Substitutions in an antibody Fv against a PadR family regulator

The surface this Fv covers has two parts: a helical face carrying tyrosines, a histidine and a glutamate, and neighboring strands where exposed isoleucine and leucine sit among polar and basic residues. It belongs to a DNA-binding transcriptional regulator of the PadR family from Bacteroidota.

Target sequence: MAISNELFKGTLQTIILHLLSENERMYGYEITQKVKSVTQGELLLKEGALYPALHKLEAAGLLETSTEIVDNRLRKYYALSKDGKAEVLNKLQEARDFIQNLQLLLNLKPSY

Starting Fv: VH: QVQLQESGPGLVKPSETLSLTCTVSGFPVTSHVNHWVRQAPGKGLEWLGVIITSGKTAYNTPFTSRLTISVDTSKNQFSLKLSSVTAADTAVYYCARAEETYFDHWGQGTLVTVSS VL: EIVLTQSPDFQSVTPKEKVTITCRASQSVSTDLHWYQQKPDQSPKLLIKHASTLDSGIPSRFSGSGSGTDFTLTINSLEAEDAATYYCQQIDALPYTFGQGTKLEIK

Backbone model:
């Protein structure tokens, strides 16, 4: 069952920042596969949504990029900047608070 | 808003150096990986080489001795020089930007003819 | 170097038919393969990324499949505007390579 595009778009930057906080660096396709894997296919991050979000985060100074040629492979990696590492903590707390408030507003039970 | 445009002489004499410039707009030339591709008349696409964000380059095997790709960040351009050209180097030359590995934006292409 | 062989080289097709184009790699490229469309006198246009992901704005009649060495581009119900030359490209290893191209014409 796929999550609504509206709900997903509102959390996309937080998802990207979190994944990069758990992995030293990732390339864009790798991010899409990780989202698919973690959610067992329930959430599919399309590249058409991903790259505009990556560019916004980079323009905000929250990401650093590097390109490497290793073993005849070319990869562009995204990583958190110092500001990005600080911002992910704020974004995770905001997400935690939002989920908590949404559960209260909708009278939902926590899922374990 | 992202645009790439090739420029340079359309005619080059044999044994001389083919020199092309790609002017990019809508993004800093150093923010993406940039490629050159060519297409001989009536033929398929041939990858020539790449310049990555650090300024490091990689070239297709037949061109390693003749090809130079460079970047000019102050002009937001990257360039191609191919030395010792022959008629076999007659082609439409494209510059392209890669979003990681796929070429999401291409220039219009410029025909370069090698003829005496 | 990784050689990509497309089949067929040329196909004359009728509108609304299903068209299948294949690309075979000389060694595994995993899903590191892209498809481009090139209309006459135009620059190539990105169509499919990573073997199966449609680029933004590409009609749903286009699809891609495959992994490893065998890849397929499918046009399900061909439109007249799809007359073009189609190229696969591997990006698993430098040097990047293209298939020789498949030209589609409308009958």
């Amino acid at each position: 069952m796929a999550i609504s595009n509206e709900l997903f778009k509102g959390t996309l930057q937080t998802i990207i920042l979190h994944l990069l906080s758990e992995n030293e660096r990732m390339y864009g396709y790798e991010i899409t596969q990780k989202v698919k894997s973690v959610t067992q296919g329930e959430l599919l991050l399309k590249e058409g949504a991903l790259y505009p979000a990556l560019h916004k985060l980079e323009a905000a100074g929250l990401l650093e990029t590097s390109t490497e040629i290793v073993d005849n492979r070319l990869r562009k990696y995204y990583a958190l900047s110092k500001d990005g590492k600080a911002e992910v903590l704020n974004k995770l707390q905001e997400a935690r608070d939002f989920i908590q408030n949404l559960q209260l507003l909708l009278n939902l039970k926590p899922s374990y | 808003q992202v645009q790439l445009q090739e420029s340079g002489p359309g005619l080059v004499k044999p044994s001389e150096t083919l020199s092309l410039t790609c002017t990019v707009s809508g993004f800093p030339v150093t923010s993406h990986v940039n490629h050159w591709v060519r297409q001989a008349p009536g033929k398929g696409l041939e990858w020539l080489g790449v310049i990555i964000t650090s300024g490091k380059t990689a070239y297709n095997t037949p061109f390693t001795s003749r090809l130079t790709i460079s970047v000019d960040t102050s002009k937001n351009q990257f360039s191609l020089k191919l030395s010792s050209v022959t008629a076999a180097d007659t082609a439409v030359y494209y510059c392209a930007r890669a979003e990681e590995t796929y070429f999401d934006h291409w220039g219009q292409g410029t025909l370069v003819t090698v003829s005496s | 170097e990784i050689v990509l062989t497309q089949s067929p080289d040329f196909q004359s097709v009728t509108p609304k038919e299903k068209v299948t184009i294949t690309c075979r790699a000389s060694q595994s490229v995993s899903t590191d393969l892209h498809w481009y469309q090139q209309k006459p006198d135009q620059s190539p246009k990105l169509l499919i990324k990573h073997a199966s992901t449609l680029d933004s704005g590409i009609p749903s009649r286009f699809s891609g499949s495959g992994s490893g060495t065998d890849f397929t581009l499918t046009i399900n119900s061909l439109e007249a505007e799809d007359a073009a030359t189609y190229y696969c490209q591997q990006i698993d290893a430098l040097p990047y390579t293209f298939g020789q191209g498949t030209k589609l014409e409308i009958k």

Every structure and outcome here is computed, and none has been measured. Binder residues carry H: or L: for the heavy or light chain, and target residues have no prefix. Numbering runs sequentially along each chain. Each design is made from the parent, the best design so far, and its substitutions carry forward only if it improves on that parent.

1. L:Ser30Asp/L:Asp92Tyr changes a CDR-L1 serine with no stable contact and a CDR-L3 aspartate that forms a salt bridge with Arg73. With both in place, the binder is predicted to match the parent. L:Asp30 stays unengaged, while L:Tyr92 lies against Arg73 and makes a backbone hydrogen bond with it, which may offset the lost charge pair.

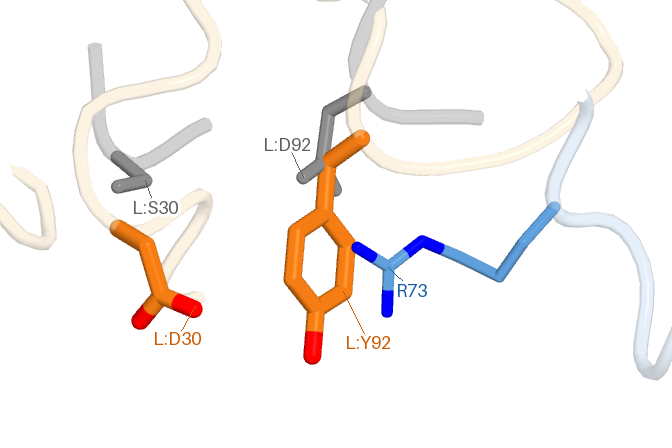
L:Ser30Asp/L:Asp92Tyr with Arg73, showing old side chains in gray, new ones in orange and target residues in blue. Here and below, any dashes link polar atoms that lie close in one sampled model; the description keeps to bonds found in a majority of the models.

2. L:Ala93Ile/L:Tyr96Trp enlarges two CDR-L3 residues that graze Asn72 and Leu74, respectively. The prediction is a probable improvement, and this becomes the parent. L:Ile93 rests against Arg73, while L:Trp96 still only brushes Leu74. Arginine has a hydrocarbon stem that a nonpolar side chain can cover, a plausible source of the gain, although neither substitution is tested alone.

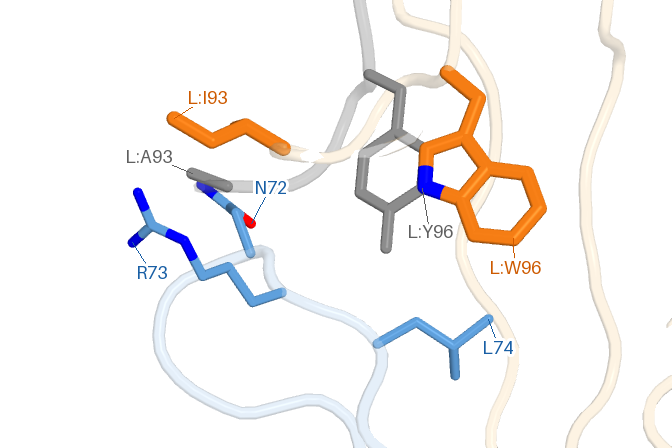
L:Ala93Ile/L:Tyr96Trp with target Asn72, Arg73 and Leu74.

3. H:Lys56Gly/L:Asp92Tyr removes a CDR-H2 lysine at the edge of Ile69 and again replaces the aspartate paired with Arg73. The result is no predicted change in binding. The glycine makes no lasting contact, the tyrosine leans on Arg73 and hydrogen bonds to it, and L:Ile93 reaches Asn72. Arg73 seems to accept either an acidic or an aromatic partner.

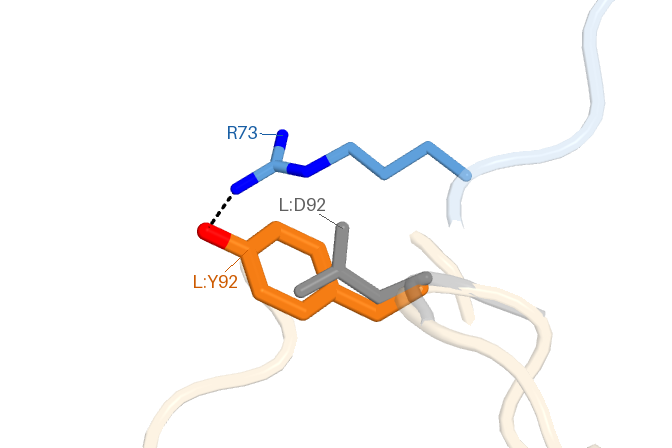
L:Asp92Tyr beside target Arg73, with the old binder overlaid on the new pose.

4. H:Thr53Val swaps a hydroxyl for a methyl on a CDR-H2 residue that only skims Thr67 in the parent. The variant shows no computed gain or loss. Valine finds no stable contact, suggesting that this position contributes little.

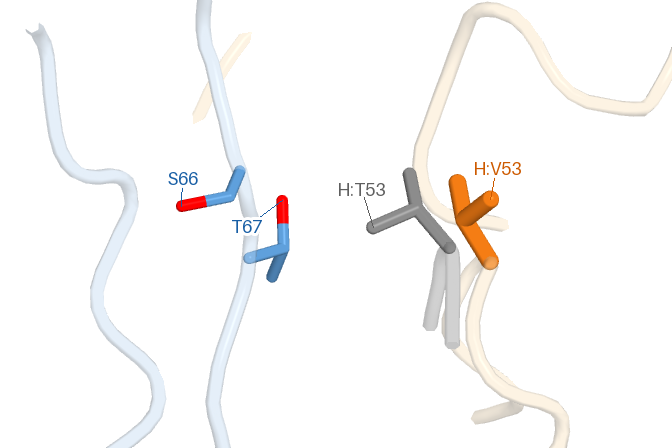
H:Thr53Val with target Ser66 and Thr67.

5. H:Glu100Tyr/L:Leu94Ser alters both CDR3 loops. The glutamate hydrogen bonds to Tyr51 and lies against it and Lys76, while the leucine contacts Ile69 and Asn72 and shares a backbone hydrogen bond with the latter. The modelled interaction loses a great deal of strength against the parent. The binder can no longer be placed reliably, so there are no new contacts to interpret. Disturbing both parts of the site at once may be the cause.

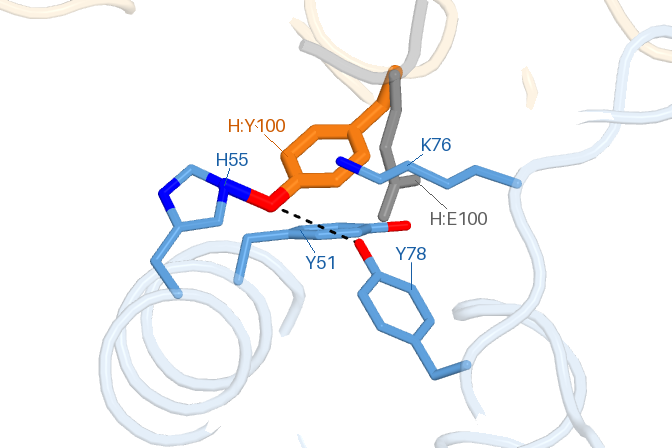
H:Glu100Tyr with target Tyr51, His55, Lys76 and Tyr78.

6. H:Val33Phe/H:Glu100Phe replaces a CDR-H1 valine touching Thr67 and Leu74, along with the same glutamate. With these in place, the binder is predicted to underperform the parent. H:Phe33 keeps the valine's partners and adds Lys76, and H:Phe100 meets Tyr51 and Tyr78. Hydrogen bonds appear elsewhere, but the one to Tyr51 is gone and L:Leu94 leaves Ile69. A ring may be a poor replacement for a carboxylate near these donors, though bulk at H:33 could also contribute.

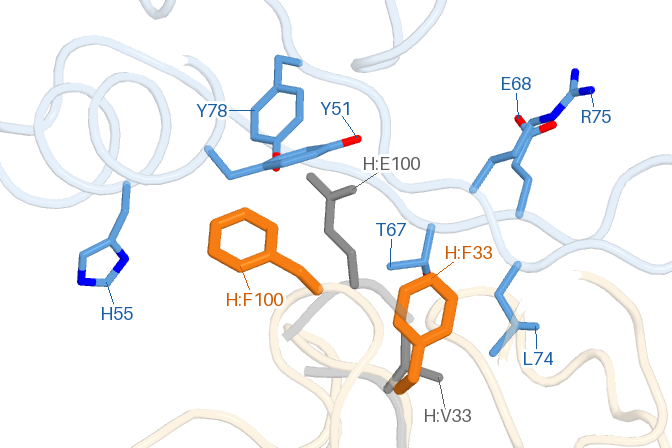
H:Val33Phe/H:Glu100Phe with target residues including Tyr51, Thr67, Leu74 and Tyr78.

7. L:Ser30Leu puts a larger, nonpolar side chain in place of the unengaged CDR-L1 serine. On this target it is computed to be a probable improvement, and it carries forward. The leucine reaches Tyr29, L:Thr31 gains a hydrogen bond to Glu47, and L:His50 settles against Tyr51. Leucine can cover an aromatic ring in a way that short, polar serine and aspartate cannot, which likely explains the gain.

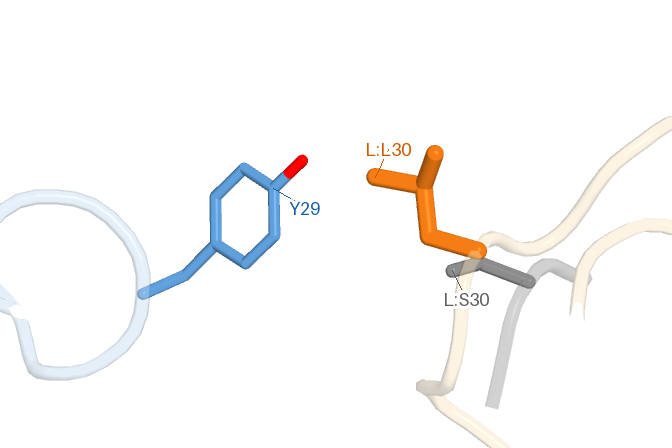
L:Ser30Leu with target Tyr29.

8. H:Ala58Tyr/L:Ile93Gln changes a CDR-H2 alanine that grazes Ile69 and the isoleucine resting on Arg73. The prediction is a worse binder. The tyrosine does contact Ile69, but the glutamine only skims Asn72 and Arg73. H:Val50 and H:Ile52 also lose Leu74, and L:Leu30 loses Tyr29, so the new contacts apparently fail to repay the lost nonpolar ones.

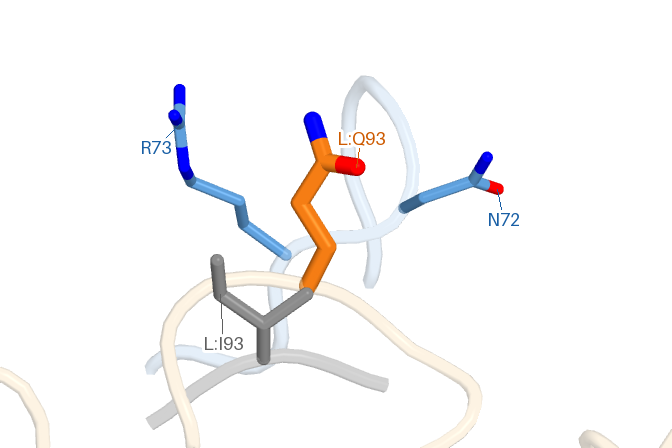
L:Ile93Gln with target Asn72 and Arg73.

9. L:His50Phe/L:Ile91Thr replaces a CDR-L2 histidine lying against Glu47 and Tyr51 and a CDR-L3 isoleucine with no stable contact. This variant is a keeper, predicted to bind better, and becomes the parent. Phenylalanine has the same partners and threonine stays off the target, while H:Val33 gains contact with Leu74 and H:Glu100 sits less snugly against Lys76. A less polar ring may suit Tyr51, but the contacts do not settle the cause.

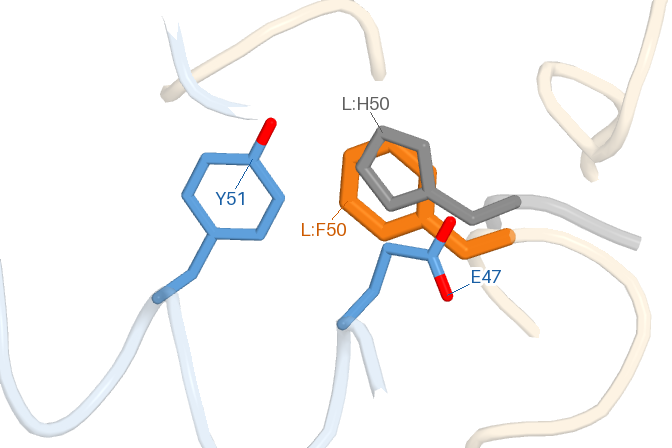
L:His50Phe with target Glu47 and Tyr51.

10. H:Thr53Leu enlarges the residue at the fringe of Thr67. The modelled interaction keeps the strength of the parent. Several nonpolar contacts nearby drop out as CDR-L3 engages Arg73 more. Like valine, leucine finds no lasting partner, which fits a peripheral position.

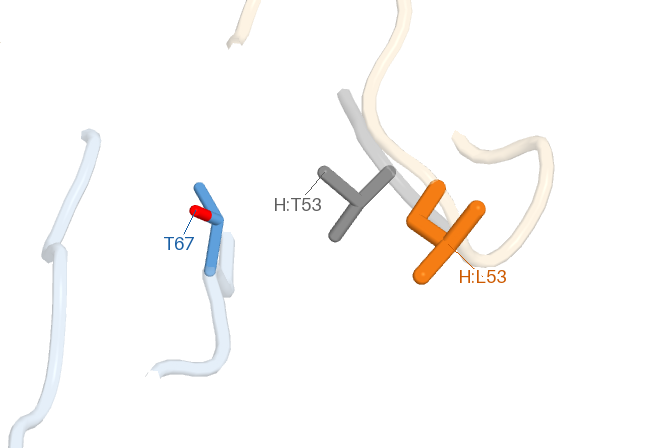
H:Thr53Leu with target Thr67.

11. L:Phe50Ile/L:Asp92Glu removes the ring beside Glu47 and Tyr51 and lengthens the acid paired with Arg73. With this pair, the binder is expected to underperform the parent. Isoleucine keeps both neighbors, L:Glu92 bridges to Arg73 and Arg75, and L:Asp32 also pairs with Arg75, but L:Thr31 loses its hydrogen bond to Glu47. Exposed salt bridges often yield little because water competes for the charges, so they may not compensate for a poorer fit on the helical face.

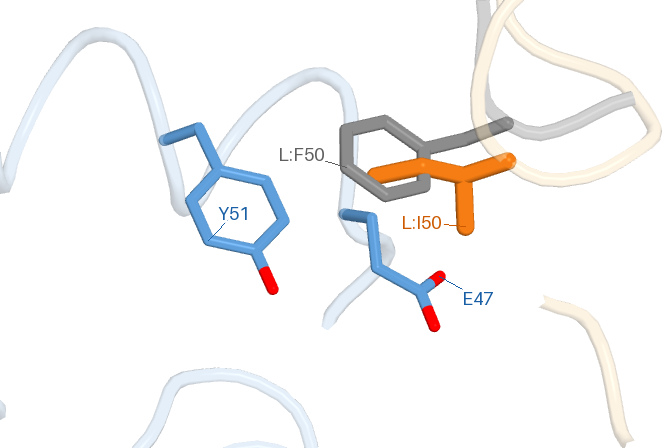
L:Phe50Ile with target Glu47 and Tyr51.

12. H:Ile52Ser/L:Asp92Tyr changes a CDR-H2 isoleucine spanning Thr67, Glu68, Ile69 and Leu74, plus the acidic partner of Arg73. The computed verdict is a probable impairment. Serine reaches only Thr67, while the tyrosine engages Arg73 as before. Since L:Asp92Tyr is tolerated in designs 1 and 3, lost coverage of the strands is the likelier cause.

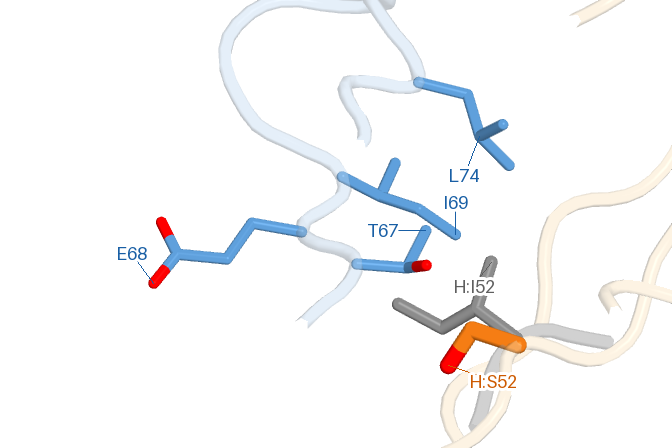
H:Ile52Ser with target Thr67, Glu68, Ile69 and Leu74.

13. L:Leu94Glu puts a charge where leucine contacts Ile69 and Asn72. The result is a far worse binder in the prediction. The contact and backbone hydrogen bond with Asn72 survive, but glutamate does not engage Ile69, and H:Val33 loses Leu74. This isolates the side chain's importance, probably because a carboxylate is costly to bury beside a hydrophobic residue. It also fits the result with serine in design 5.

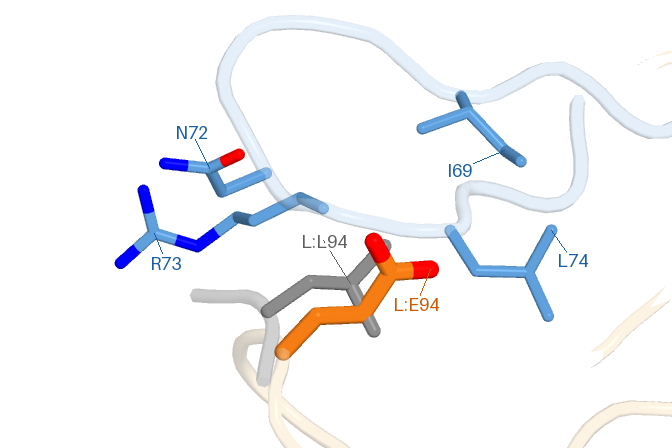
L:Leu94Glu with target Ile69, Asn72, Arg73 and Leu74.

14. L:Phe50His/L:Ile93Asp restores histidine beside Glu47 and Tyr51 and replaces the isoleucine on Arg73 with an acid. This variant is one to drop, with weaker predicted binding. Histidine keeps the same neighbors, the aspartate hydrogen bonds to Asn72 without pairing with Arg73, and L:Leu94 slips off Ile69. Both substitutions reduce nonpolar surface, and either could be responsible.

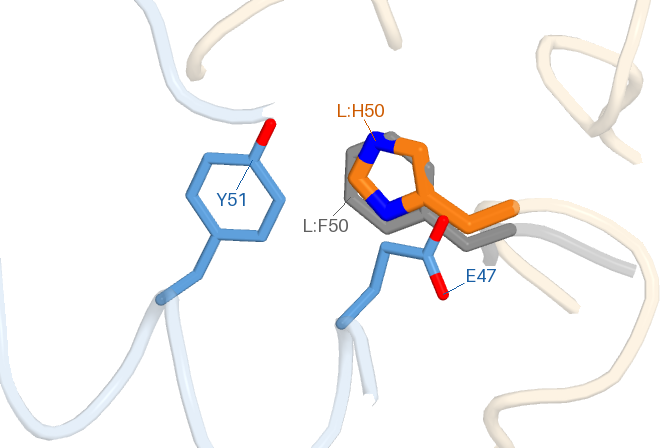
L:Phe50His with target Glu47 and Tyr51.

15. L:Ile93Trp places a large ring where isoleucine meets Arg73. The computed interaction is about as strong as the parent's. Tryptophan covers Asn72 and Arg73 and its neighbors gain backbone hydrogen bonds, but L:Leu94 loses Ile69 and H:Val33 loses Leu74. The gains and losses appear to cancel.

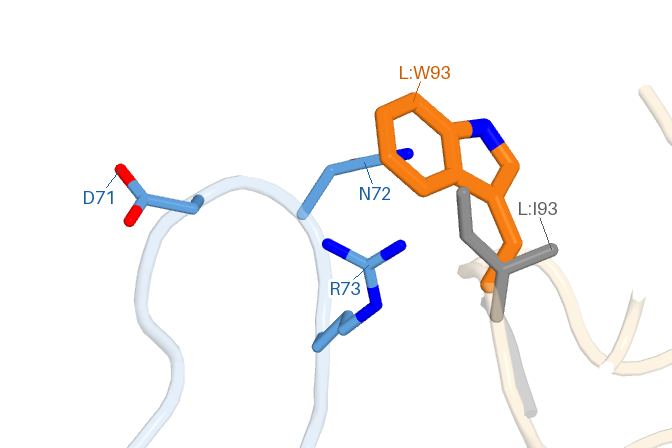
L:Ile93Trp with target Asp71, Asn72 and Arg73.

16. H:Val50Phe enlarges a CDR-H2 valine that touches Leu74. With it in place, the binder is predicted to match the parent. The ring contacts both Ile69 and Leu74, and the light chain gains hydrogen bonds, but H:Ile52 gives up Leu74 and L:Leu94 gives up Ile69. Phenylalanine seems mainly to take over surface that was already covered.

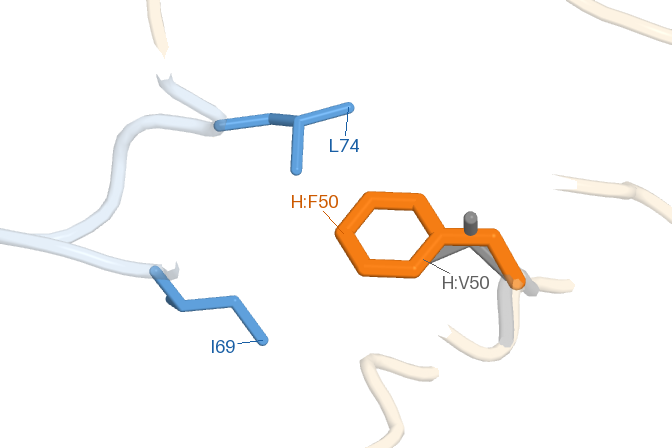
H:Val50Phe with target Ile69 and Leu74.

17. L:Thr31His/L:Phe50Lys changes the threonine hydrogen bonded to Glu47 and the ring against Glu47 and Tyr51. The prediction is a probable impairment. Histidine makes no stable contact, and lysine touches Glu47 without forming a salt bridge or retaining Tyr51. Contacts with Tyr29 and Gly48 also go, as does the H:Glu100 salt bridge to Lys76. Close fit appears to matter more here than opposite charge.

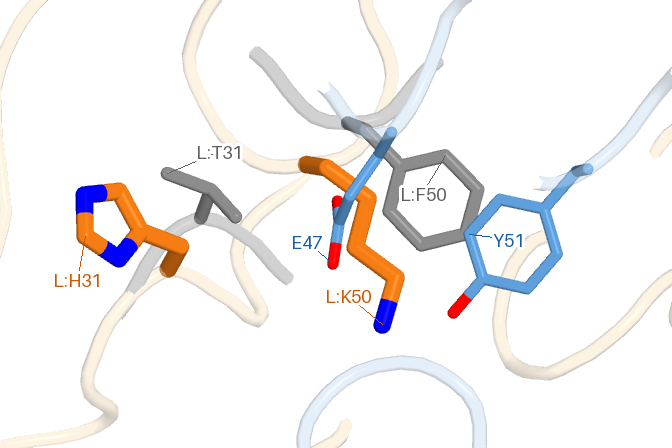
L:Thr31His/L:Phe50Lys with target Glu47 and Tyr51.

18. L:Phe50Trp widens the ring next to Glu47 and Tyr51. The variant brings neither gain nor loss in predicted binding. Tryptophan keeps the same partners, suggesting that phenylalanine already covers the useful surface.

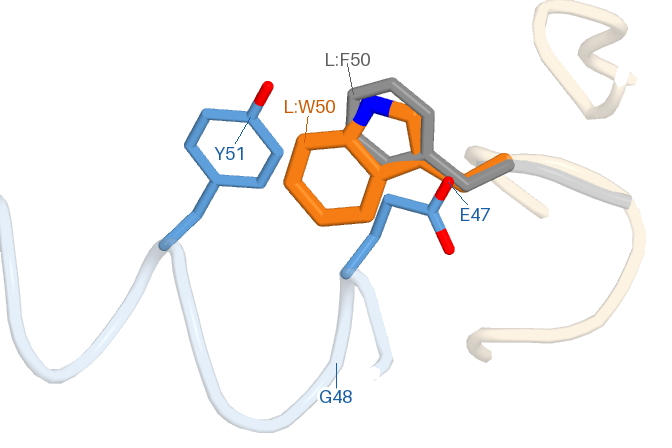
L:Phe50Trp with target Glu47, Gly48 and Tyr51.

The best overall is design 9, which carries L:Ser30Leu/L:His50Phe/L:Ile91Thr/L:Ala93Ile/L:Tyr96Trp and an unchanged heavy chain. It is predicted to bind far better than the start, and its interface is modelled with confidence.

Final Fv: VH: QVQLQESGPGLVKPSETLSLTCTVSGFPVTSHVNHWVRQAPGKGLEWLGVIITSGKTAYNTPFTSRLTISVDTSKNQFSLKLSSVTAADTAVYYCARAEETYFDHWGQGTLVTVSS VL: EIVLTQSPDFQSVTPKEKVTITCRASQSVLTDLHWYQQKPDQSPKLLIKFASTLDSGIPSRFSGSGSGTDFTLTINSLEAEDAATYYCQQTDILPWTFGQGTKLEIK

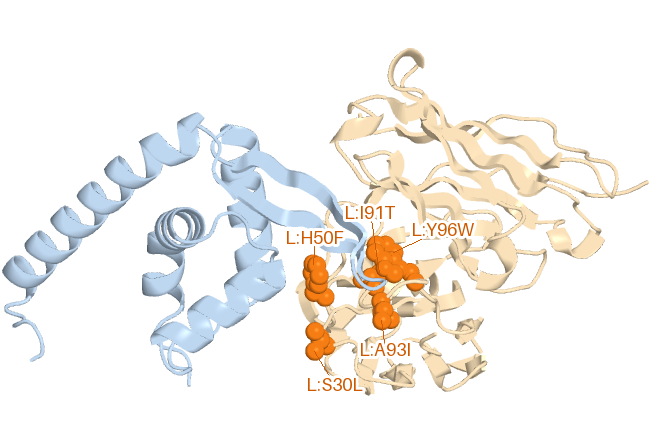
The final complex, with the target in pale blue, the binder in pale orange and side chains that differ from the start as orange spheres.

On the target's strands, the predictions favor nonpolar coverage of Thr67, Ile69 and Leu74. L:Leu94 has the clearest support, followed by H:Ile52, with H:Val33, H:Val50 and L:Trp96 completing the patch. Arg73 is best served by isoleucine or tryptophan at L:93, next to aspartate or tyrosine at L:92.

On the helical face, they favor leucine at L:30 for Tyr29, a hydrogen-bonding threonine at L:31 for Glu47, and phenylalanine or tryptophan at L:50 for Tyr51. CDR-H3 supplies the polar contacts in the final model, with H:Glu99 bonding to His55 and H:Glu100 to His55, Tyr78 and Lys76.

The predictions argue most directly against an acid at L:94. Polar residues at L:93, serine at H:52, nonaromatic residues at L:50 and rings at H:100 also look unfavorable, though that evidence comes from paired substitutions. Extra bulk at H:50 or H:53 brings no predicted benefit.